Substitutions in a nanobody against a RusA family endodeoxyribonuclease

The target is a RusA family crossover junction endodeoxyribonuclease: MTIQLTIDGDPVPAARPRVTRWGTYTPPKYKKYKDYVSLSYKNKFHDNRYFEKGRPIKISIEFFRPIQKSVSKKEYARRLKNTVRPIMKPDIDNYIKAILDGLNGLAWCDDSQIVSIESSKYYSNFPRVEIEISDLKTKADD

The starting nanobody, numbered sequentially along its chain, is: DVQLQASGGGSVQAGGSLRLSCVASQNLSDFDNIGWYRQVPGSQRERVALIYRGRLEYAGSVEGRFTISRDNAKNSIYLQMNNLKPEDSAVYYCRASNVFTYWGQGTQVTVSS

This is the structural model for those sequences.
Amino acid sequence: MTIQLTIDGDPVPAARPRVTRWGTYTPPKYKKYKDYVSLSYKNKFHDNRYFEKGRPIKISIEFFRPIQKSVSKKEYARRLKNTVRPIMKPDIDNYIKAILDGLNGLAWCDDSQIVSIESSKYYSNFPRVEIEISDLKTKADD
Amino acid sequence: DVQLQASGGGSVQAGGSLRLSCVASQNLSDFDNIGWYRQVPGSQRERVALIYRGRLEYAGSVEGRFTISRDNAKNSIYLQMNNLKPEDSAVYYCRASNVFTYWGQGTQVTVSS
């Protein structure tokens, strides 16, 4: 079984929690994005958890970041055609963390169920995150 | 359960054209993410064309040469491939998503010099 979710808008990397004298908190931009990921899941799938406890899962995540307007027209065209890939911050692992944090407990019970991750980052004029989630077939499924 | 049946592959000389077709067993209008992918043995499957909520995207290697389209009345997804090159040789797969993702069985495209 494979499900698909698209998160429209600019990808946002996870940010480390900040420790203050009042406690630990999540930076506002990241918190808003995480909540938006969760809402996007609920809007498409409602309360359905497609991957119950004990199911090993694979996740495939493709990130499409916006093209910086400050680059030359030649470089902008190369990025738009995907002849070059983004090789700058944010790091892809921070992008992945944001998606996993937003889906944990919704699409699956716990992140420990994830046994395989595939991910890439690209440029696009249509910034978004494309997510596929599959359970891995076992002998018990036969 | 949705079935996707891909067809239209074949052998063609470089510079030629082919039109791939993919027929869905259910209403194609229920899908908001429709694409064509290709795979060469030993490599990862790559996306060459996408329709997402009316937006069209193409891989840079095929832009200007390939056109994806859909015909909801015929439950069909198409890939028009023009000015074919030997590096376009691959197995081509259609894909459609709504809640779930479905793949076609693939159709071979072979472009000779």
């Amino acid at each position: 079984m494979t499900i698909q979710l698209t998160i429209d808008g600019d990808p946002v990397p996870a940010a480390r929690p900040r420790v203050t004298r009042w406690g630990t908190y999540t930076p506002p931009k990241y918190k808003k994005y995480k909540d938006y990921v969760s809402l996007s899941y609920k809007n498409k799938f409602h309360d359905n958890r497609y991957f119950e406890k004990g199911r090993p899962i694979k996740i495939s995540i493709e990130f499409f970041r916006p093209i910086q307007k400050s680059v030359s027209k030649k470089e902008y065209a190369r990025r738009l055609k995907n002849t070059v890939r983004p090789i700058m911050k944010p790091d892809i692992d921070n992008y992945i963390k944001a998606i996993l944090d937003g889906l944990n407990g919704l699409a699956w019970c716990d992140d420990s169920q994830i046994v395989s991750i595939e991910s890439s980052k690209y440029y696009s004029n249509f910034p978004r995150v494309e997510i596929e989630i599959s359970d891995l077939k076992t002998k018990a499924d036969d | 359960d949705v079935q996707l049946q891909a067809s239209g592959g074949g052998s063609v000389q470089a510079g030629g054209s082919l039109r791939l077709s993919c027929v869905a067993s259910q209403n194609l209008s229920d899908f908001d993410n429709i694409g064509w992918y290709r795979q060469v043995p030993g490599s990862q499957r790559e996306r060459v064309a996408l329709i997402y909520r009316g937006r069209l995207e193409y891989a840079g290697s095929v832009e200007g040469r390939f056109t994806i389209s859909r015909d909801n009345a015929k439950n069909s997804i198409y890939l028009q491939m023009n000015n074919l090159k030997p590096e376009d040789s691959a197995v081509y797969y259609c894909r459609a998503s709504n809640v779930f993702t479905y793949w076609g069985q693939g159709t071979q495209v072979t472009v000779s010099s």

Every structure and effect on binding here is a computed estimate, and none has been measured.

Q: What consequence do p.Arg95Pro and p.Phe100Gly together have for binding?

A: Predicted binding becomes much weaker, with no reliable pose. In the starting CDR3, Arg95 forms a salt bridge with target Glu132, and Phe100 rests against target Met1, Ile3 and Tyr50. Proline removes the charge and glycine the ring, so either loss could be responsible.

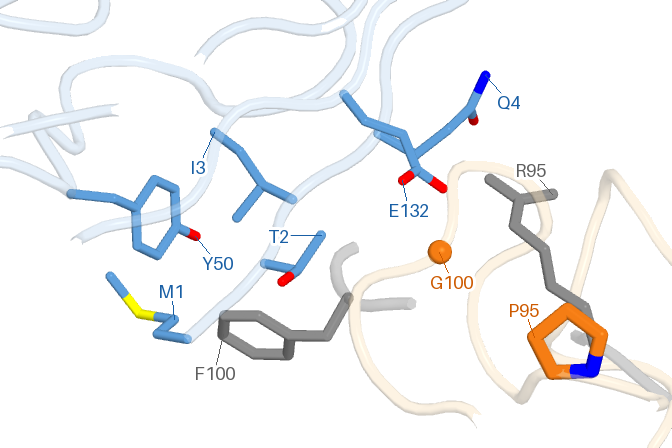
p.Arg95Pro and p.Phe100Gly laid onto the earlier pose near target Met1, Ile3, Tyr50 and Glu132, with old side chains gray, new ones orange and target residues blue. Here and below, any dashes link polar atoms that lie close in one sampled model; the text follows the consensus of the predictions, so the two can differ.

Q: What verdict would you give p.Tyr58Glu, in CDR2?

A: Unfavourable; predicted binding goes down. Tyr58 has no consistent contact with the target, yet the mutant cannot be placed confidently. The contacts do not explain this.

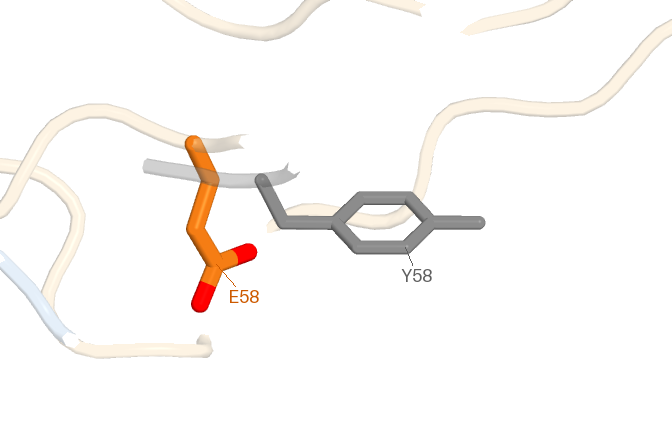
p.Tyr58Glu, with no target residue near enough to draw.

Q: What does p.Phe100Val alone do to the strength of the complex?

A: It greatly weakens the modelled complex, leaving the pose uncertain. Valine is hydrophobic, but probably too short to cover target Met1, Ile3 and Tyr50 as the ring does.

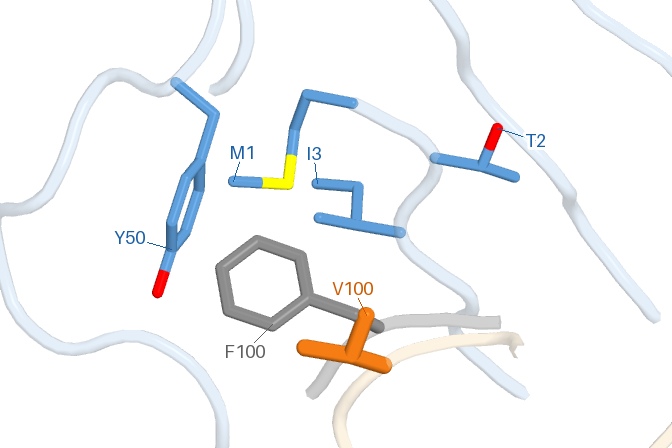
p.Phe100Val beside target Met1, Ile3 and Tyr50.

Q: Is the CDR2 pair p.Tyr52Thr and p.Ala59Gln affinity-enhancing, affinity-reducing or neutral?

A: Strongly affinity-reducing in the prediction, with no dependable pose. Tyr52 lies against target Thr6, while Ala59 makes no regular contact. Losing the ring is the likelier cause, though the pair cannot establish that.

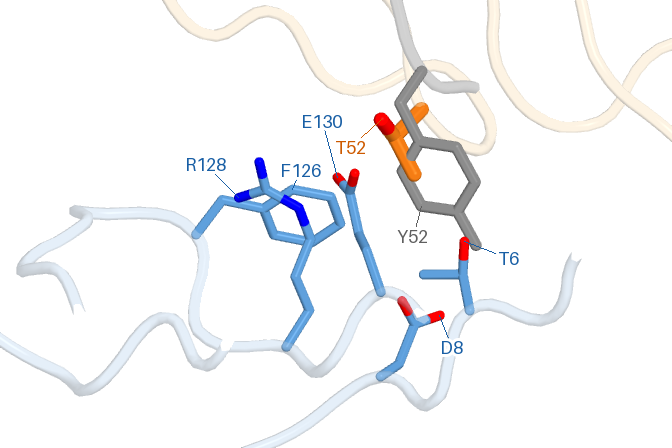
p.Tyr52Thr near target Thr6, Asp8, Phe126 and Arg128.

Q: Does p.Phe100His favour or disfavour binding?

A: It disfavours predicted binding and leaves the placement in doubt, though the setback is smaller than with valine. Histidine keeps a flat ring but is smaller and more polar than phenylalanine. The target patch of Met1, Ile3 and Tyr50 seems to need both bulk and hydrophobicity.

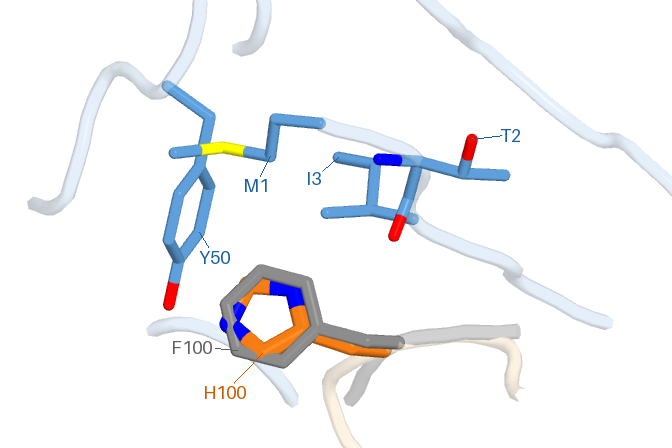
p.Phe100His beside target Met1, Ile3 and Tyr50.

Q: How does p.Arg53Tyr, in CDR2, affect binding?

A: Binding is predicted to become far weaker, and no convincing pose emerges. Arg53 pairs with target Asp8. Neutral tyrosine cannot replace that salt bridge, which suggests the charge helps anchor the loop.

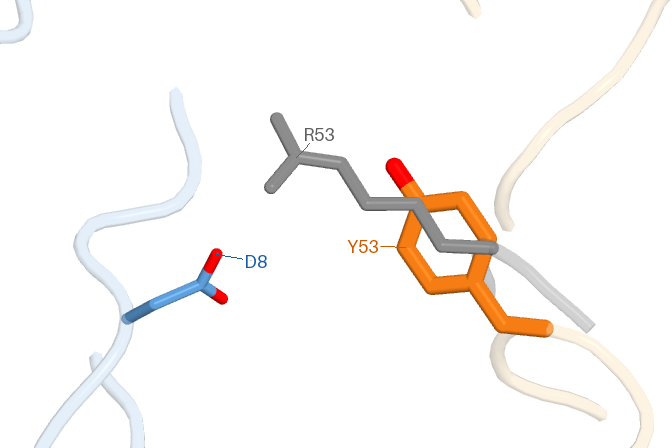
p.Arg53Tyr beside target Asp8.

Q: What is your verdict on p.Asn98Tyr, in CDR3?

A: Favourable; predicted binding goes up. Asn98 hydrogen-bonds through its backbone to Lys44, on a target helix. Tyr98 keeps that bond and also packs against the lysine, whose long hydrocarbon stem plausibly suits a ring. This mutant becomes the working design.

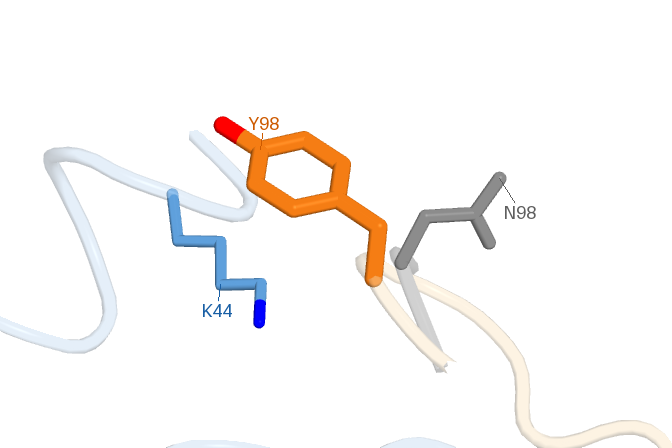
p.Asn98Tyr beside target Lys44.

Q: What do p.Tyr52Gly and p.Val99Leu do to the complex?

A: They weaken it sharply in the model, which finds no settled pose. In the working design, Tyr52 touches target Thr6, Phe126 and Arg128 and hydrogen-bonds to Asp8. Val99, in CDR3, pairs backbones with target Gln4 and rests on Phe45. Glycine gives up the whole ring and leucine may fit poorly, but their effects cannot be separated.

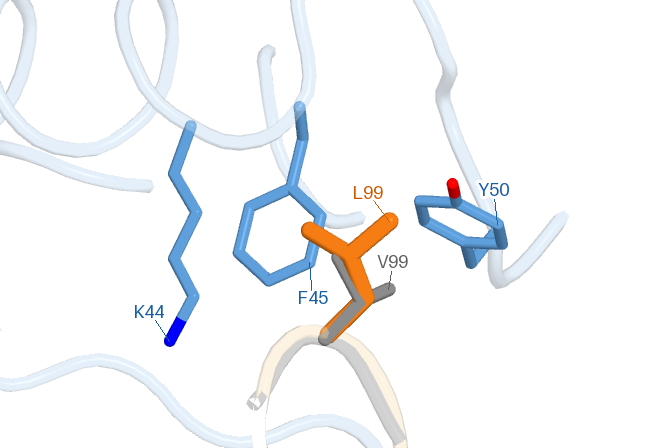
p.Val99Leu near target Lys44, Phe45 and Tyr50.

Q: How would you classify p.Asn33Gln, in CDR1?

A: Neutral for predicted affinity. Asn33 only grazes target Gln4 and Thr6, whereas the longer glutamine hydrogen-bonds to Thr6. The bond may merely replace one to water, and the substitution is not kept.

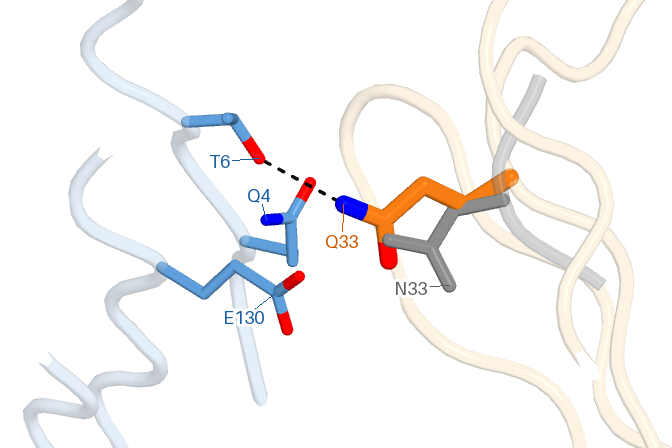
p.Asn33Gln near target Gln4, Thr6 and Glu130.

Q: Is binding favoured or disfavoured by p.Arg55Lys, in CDR2?

A: Neither, by prediction, so the working design stands. Lysine lies against target Phe126 as arginine does, presumably through a similar hydrocarbon stem. Elsewhere, binder Gln44 loses a hydrogen bond to target Glu118 with no evident net cost.

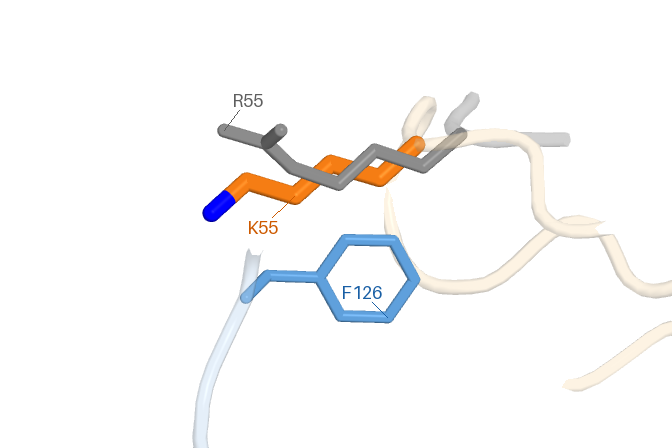
p.Arg55Lys beside target Phe126.

Q: What follows for binding from p.Leu50Asp with p.Val99Leu?

A: Predicted binding becomes much weaker, with no trustworthy pose. Leu50, in CDR2, brushes target Arg128 and Glu130, and an aspartate there might be repelled by Glu130. Leucine could also disturb Val99's contacts with target Gln4 and Phe45. It appears in two poorly ranked pairs, but never alone, so its role is unresolved.

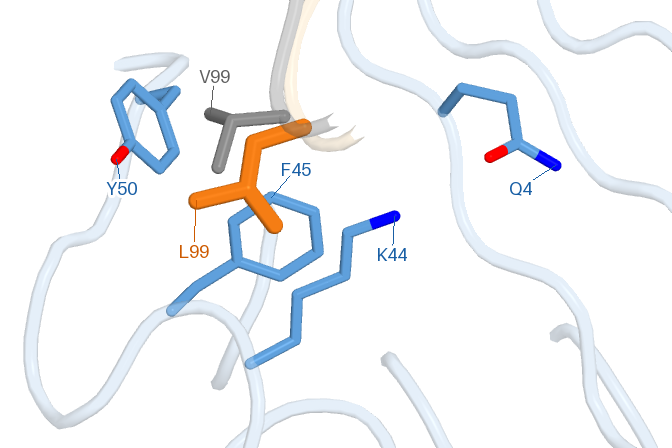
p.Val99Leu laid onto the earlier pose near target Gln4, Lys44, Phe45 and Tyr50.

Q: What verdict does p.Arg55Ile earn?

A: Neutral; predicted binding is flat, and arginine stays. Isoleucine also packs against target Phe126, suggesting that this contact depends on nonpolar surface and needs no positive charge.

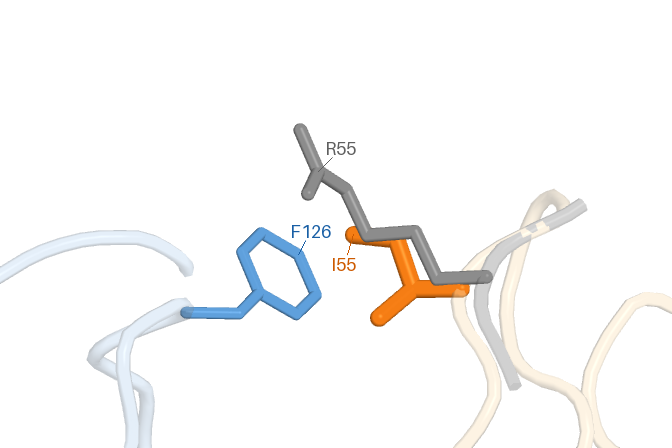
p.Arg55Ile beside target Phe126.

Q: What does p.Thr101Tyr, in CDR3, do to the strength of the complex?

A: It severely weakens the predicted complex, and the pose becomes unreliable. Thr101 pairs backbones with target Thr2, packs against it and hydrogen-bonds to Glu132. A large ring probably crowds this close approach to the target strand.

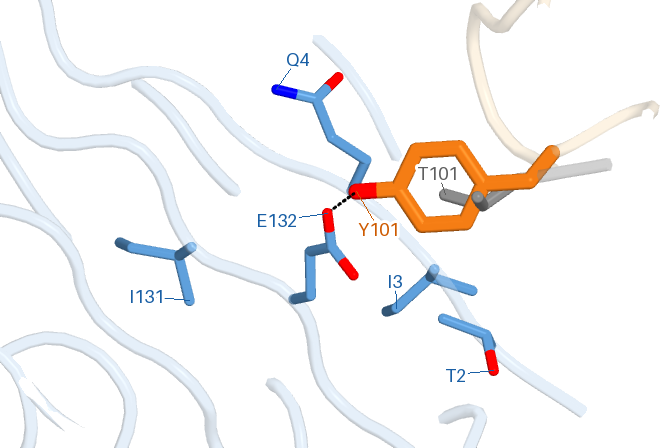
p.Thr101Tyr near target Thr2, Gln4 and Glu132.

Q: Does p.Thr101Val enhance affinity, reduce it or leave it alone?

A: It enhances predicted affinity and joins the working design. Valine keeps the backbone bond and packing with target Thr2 while giving up the hydrogen bond to Glu132. The two residues share a compact, branched shape suited to strands, so shape appears to matter more than the hydroxyl.

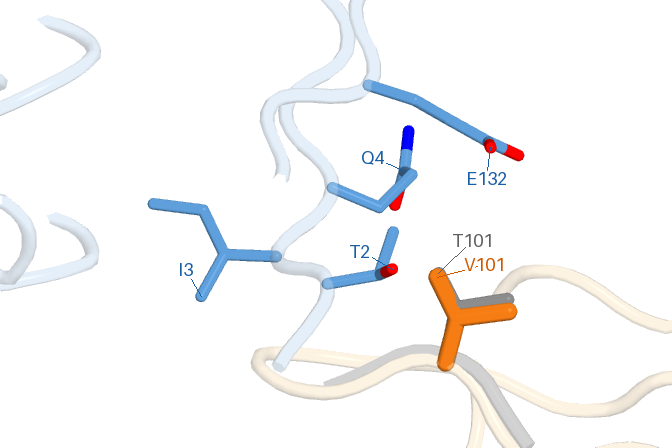
p.Thr101Val near target Thr2, Gln4 and Glu132.

Q: Do p.Asp32Asn and p.Tyr98Ser favour or disfavour binding?

A: They disfavour it in the prediction. In CDR1, Asp32's faint contact with target Gln4 disappears. Ser98 retains the backbone bond to target Lys44 but loses the packing. That fits the earlier gain from tyrosine, although position 32 may contribute too.

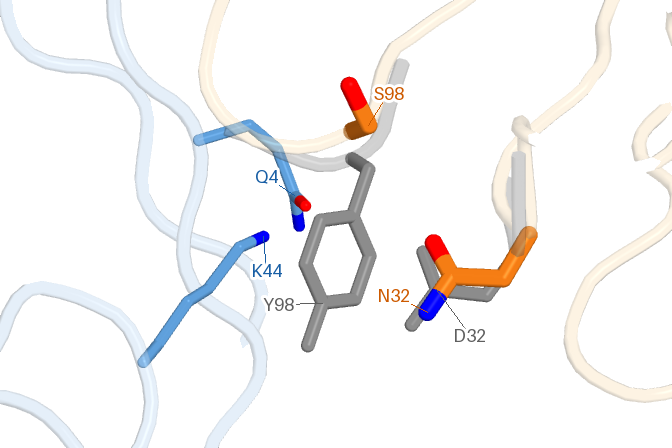
p.Asp32Asn and p.Tyr98Ser near target Gln4 and Lys44.

Q: What consequence do p.Arg55Tyr and p.Val99Gln have for binding?

A: Predicted binding becomes stronger, and both are kept. Tyr55 takes over the packing against target Phe126. Gln99 preserves valine's contacts with target Gln4 and Phe45, adding packing against Lys44 and a hydrogen bond to its backbone. Binder Tyr52 also gains packing against target Asp8. Glutamine's longer reach and amide offer a plausible explanation, but neither substitution is tested alone.

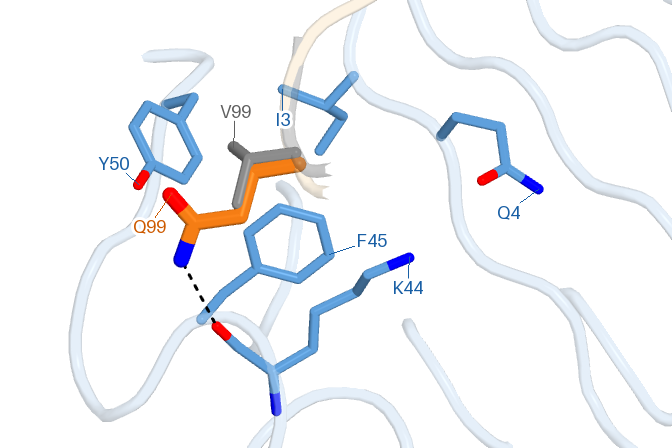
p.Val99Gln near target Gln4, Lys44 and Phe45.

The best design overall carries p.Arg55Tyr, p.Asn98Tyr, p.Val99Gln and p.Thr101Val. It has a confidently modelled interface and is predicted to bind far better than the start.

Its sequence is: DVQLQASGGGSVQAGGSLRLSCVASQNLSDFDNIGWYRQVPGSQRERVALIYRGYLEYAGSVEGRFTISRDNAKNSIYLQMNNLKPEDSAVYYCRASYQFVYWGQGTQVTVSS

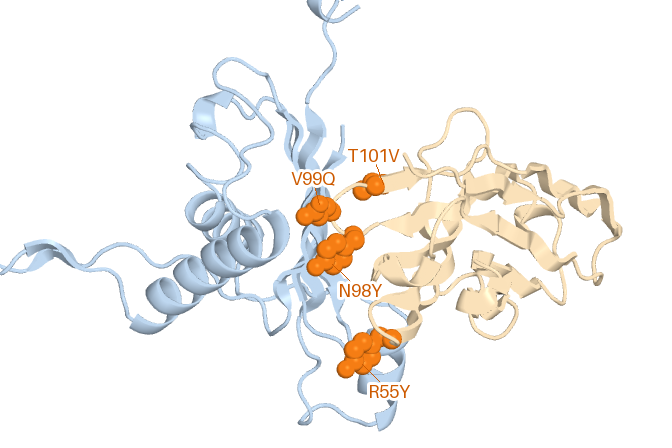
The final complex, with the target pale blue, the binder pale orange and side chains that differ from the start as orange spheres.

What, then, does this target want? The predictions favour a CDR3 whose backbone pairs with the target strand at Thr2 and Gln4. They favour a large hydrophobic ring at binder position 100 against target Met1, Ile3 and Tyr50, and compact valine at 101. Toward the target helix bearing Lys44 and Phe45, they favour tyrosine at 98 and probably glutamine at 99.

The favoured design also keeps Tyr52 against target Thr6 and Asp8, along with salt bridges from binder Arg53 to target Asp8, Arg95 to Glu132, Glu57 to Arg128 and framework Arg47 to Glu130. Of these bridges, only Arg53's is probed alone. Binder position 55 tolerates varied side chains that can lie against target Phe126.

The predictions argue against a smaller or more polar residue at binder position 100, a bulky one at 101, losing the charge at 53 or placing glutamate at 58. Less certainly, since the evidence comes from paired substitutions, they discourage shrinking 52 or 98, proline at 95, aspartate at 50 and leucine at 99.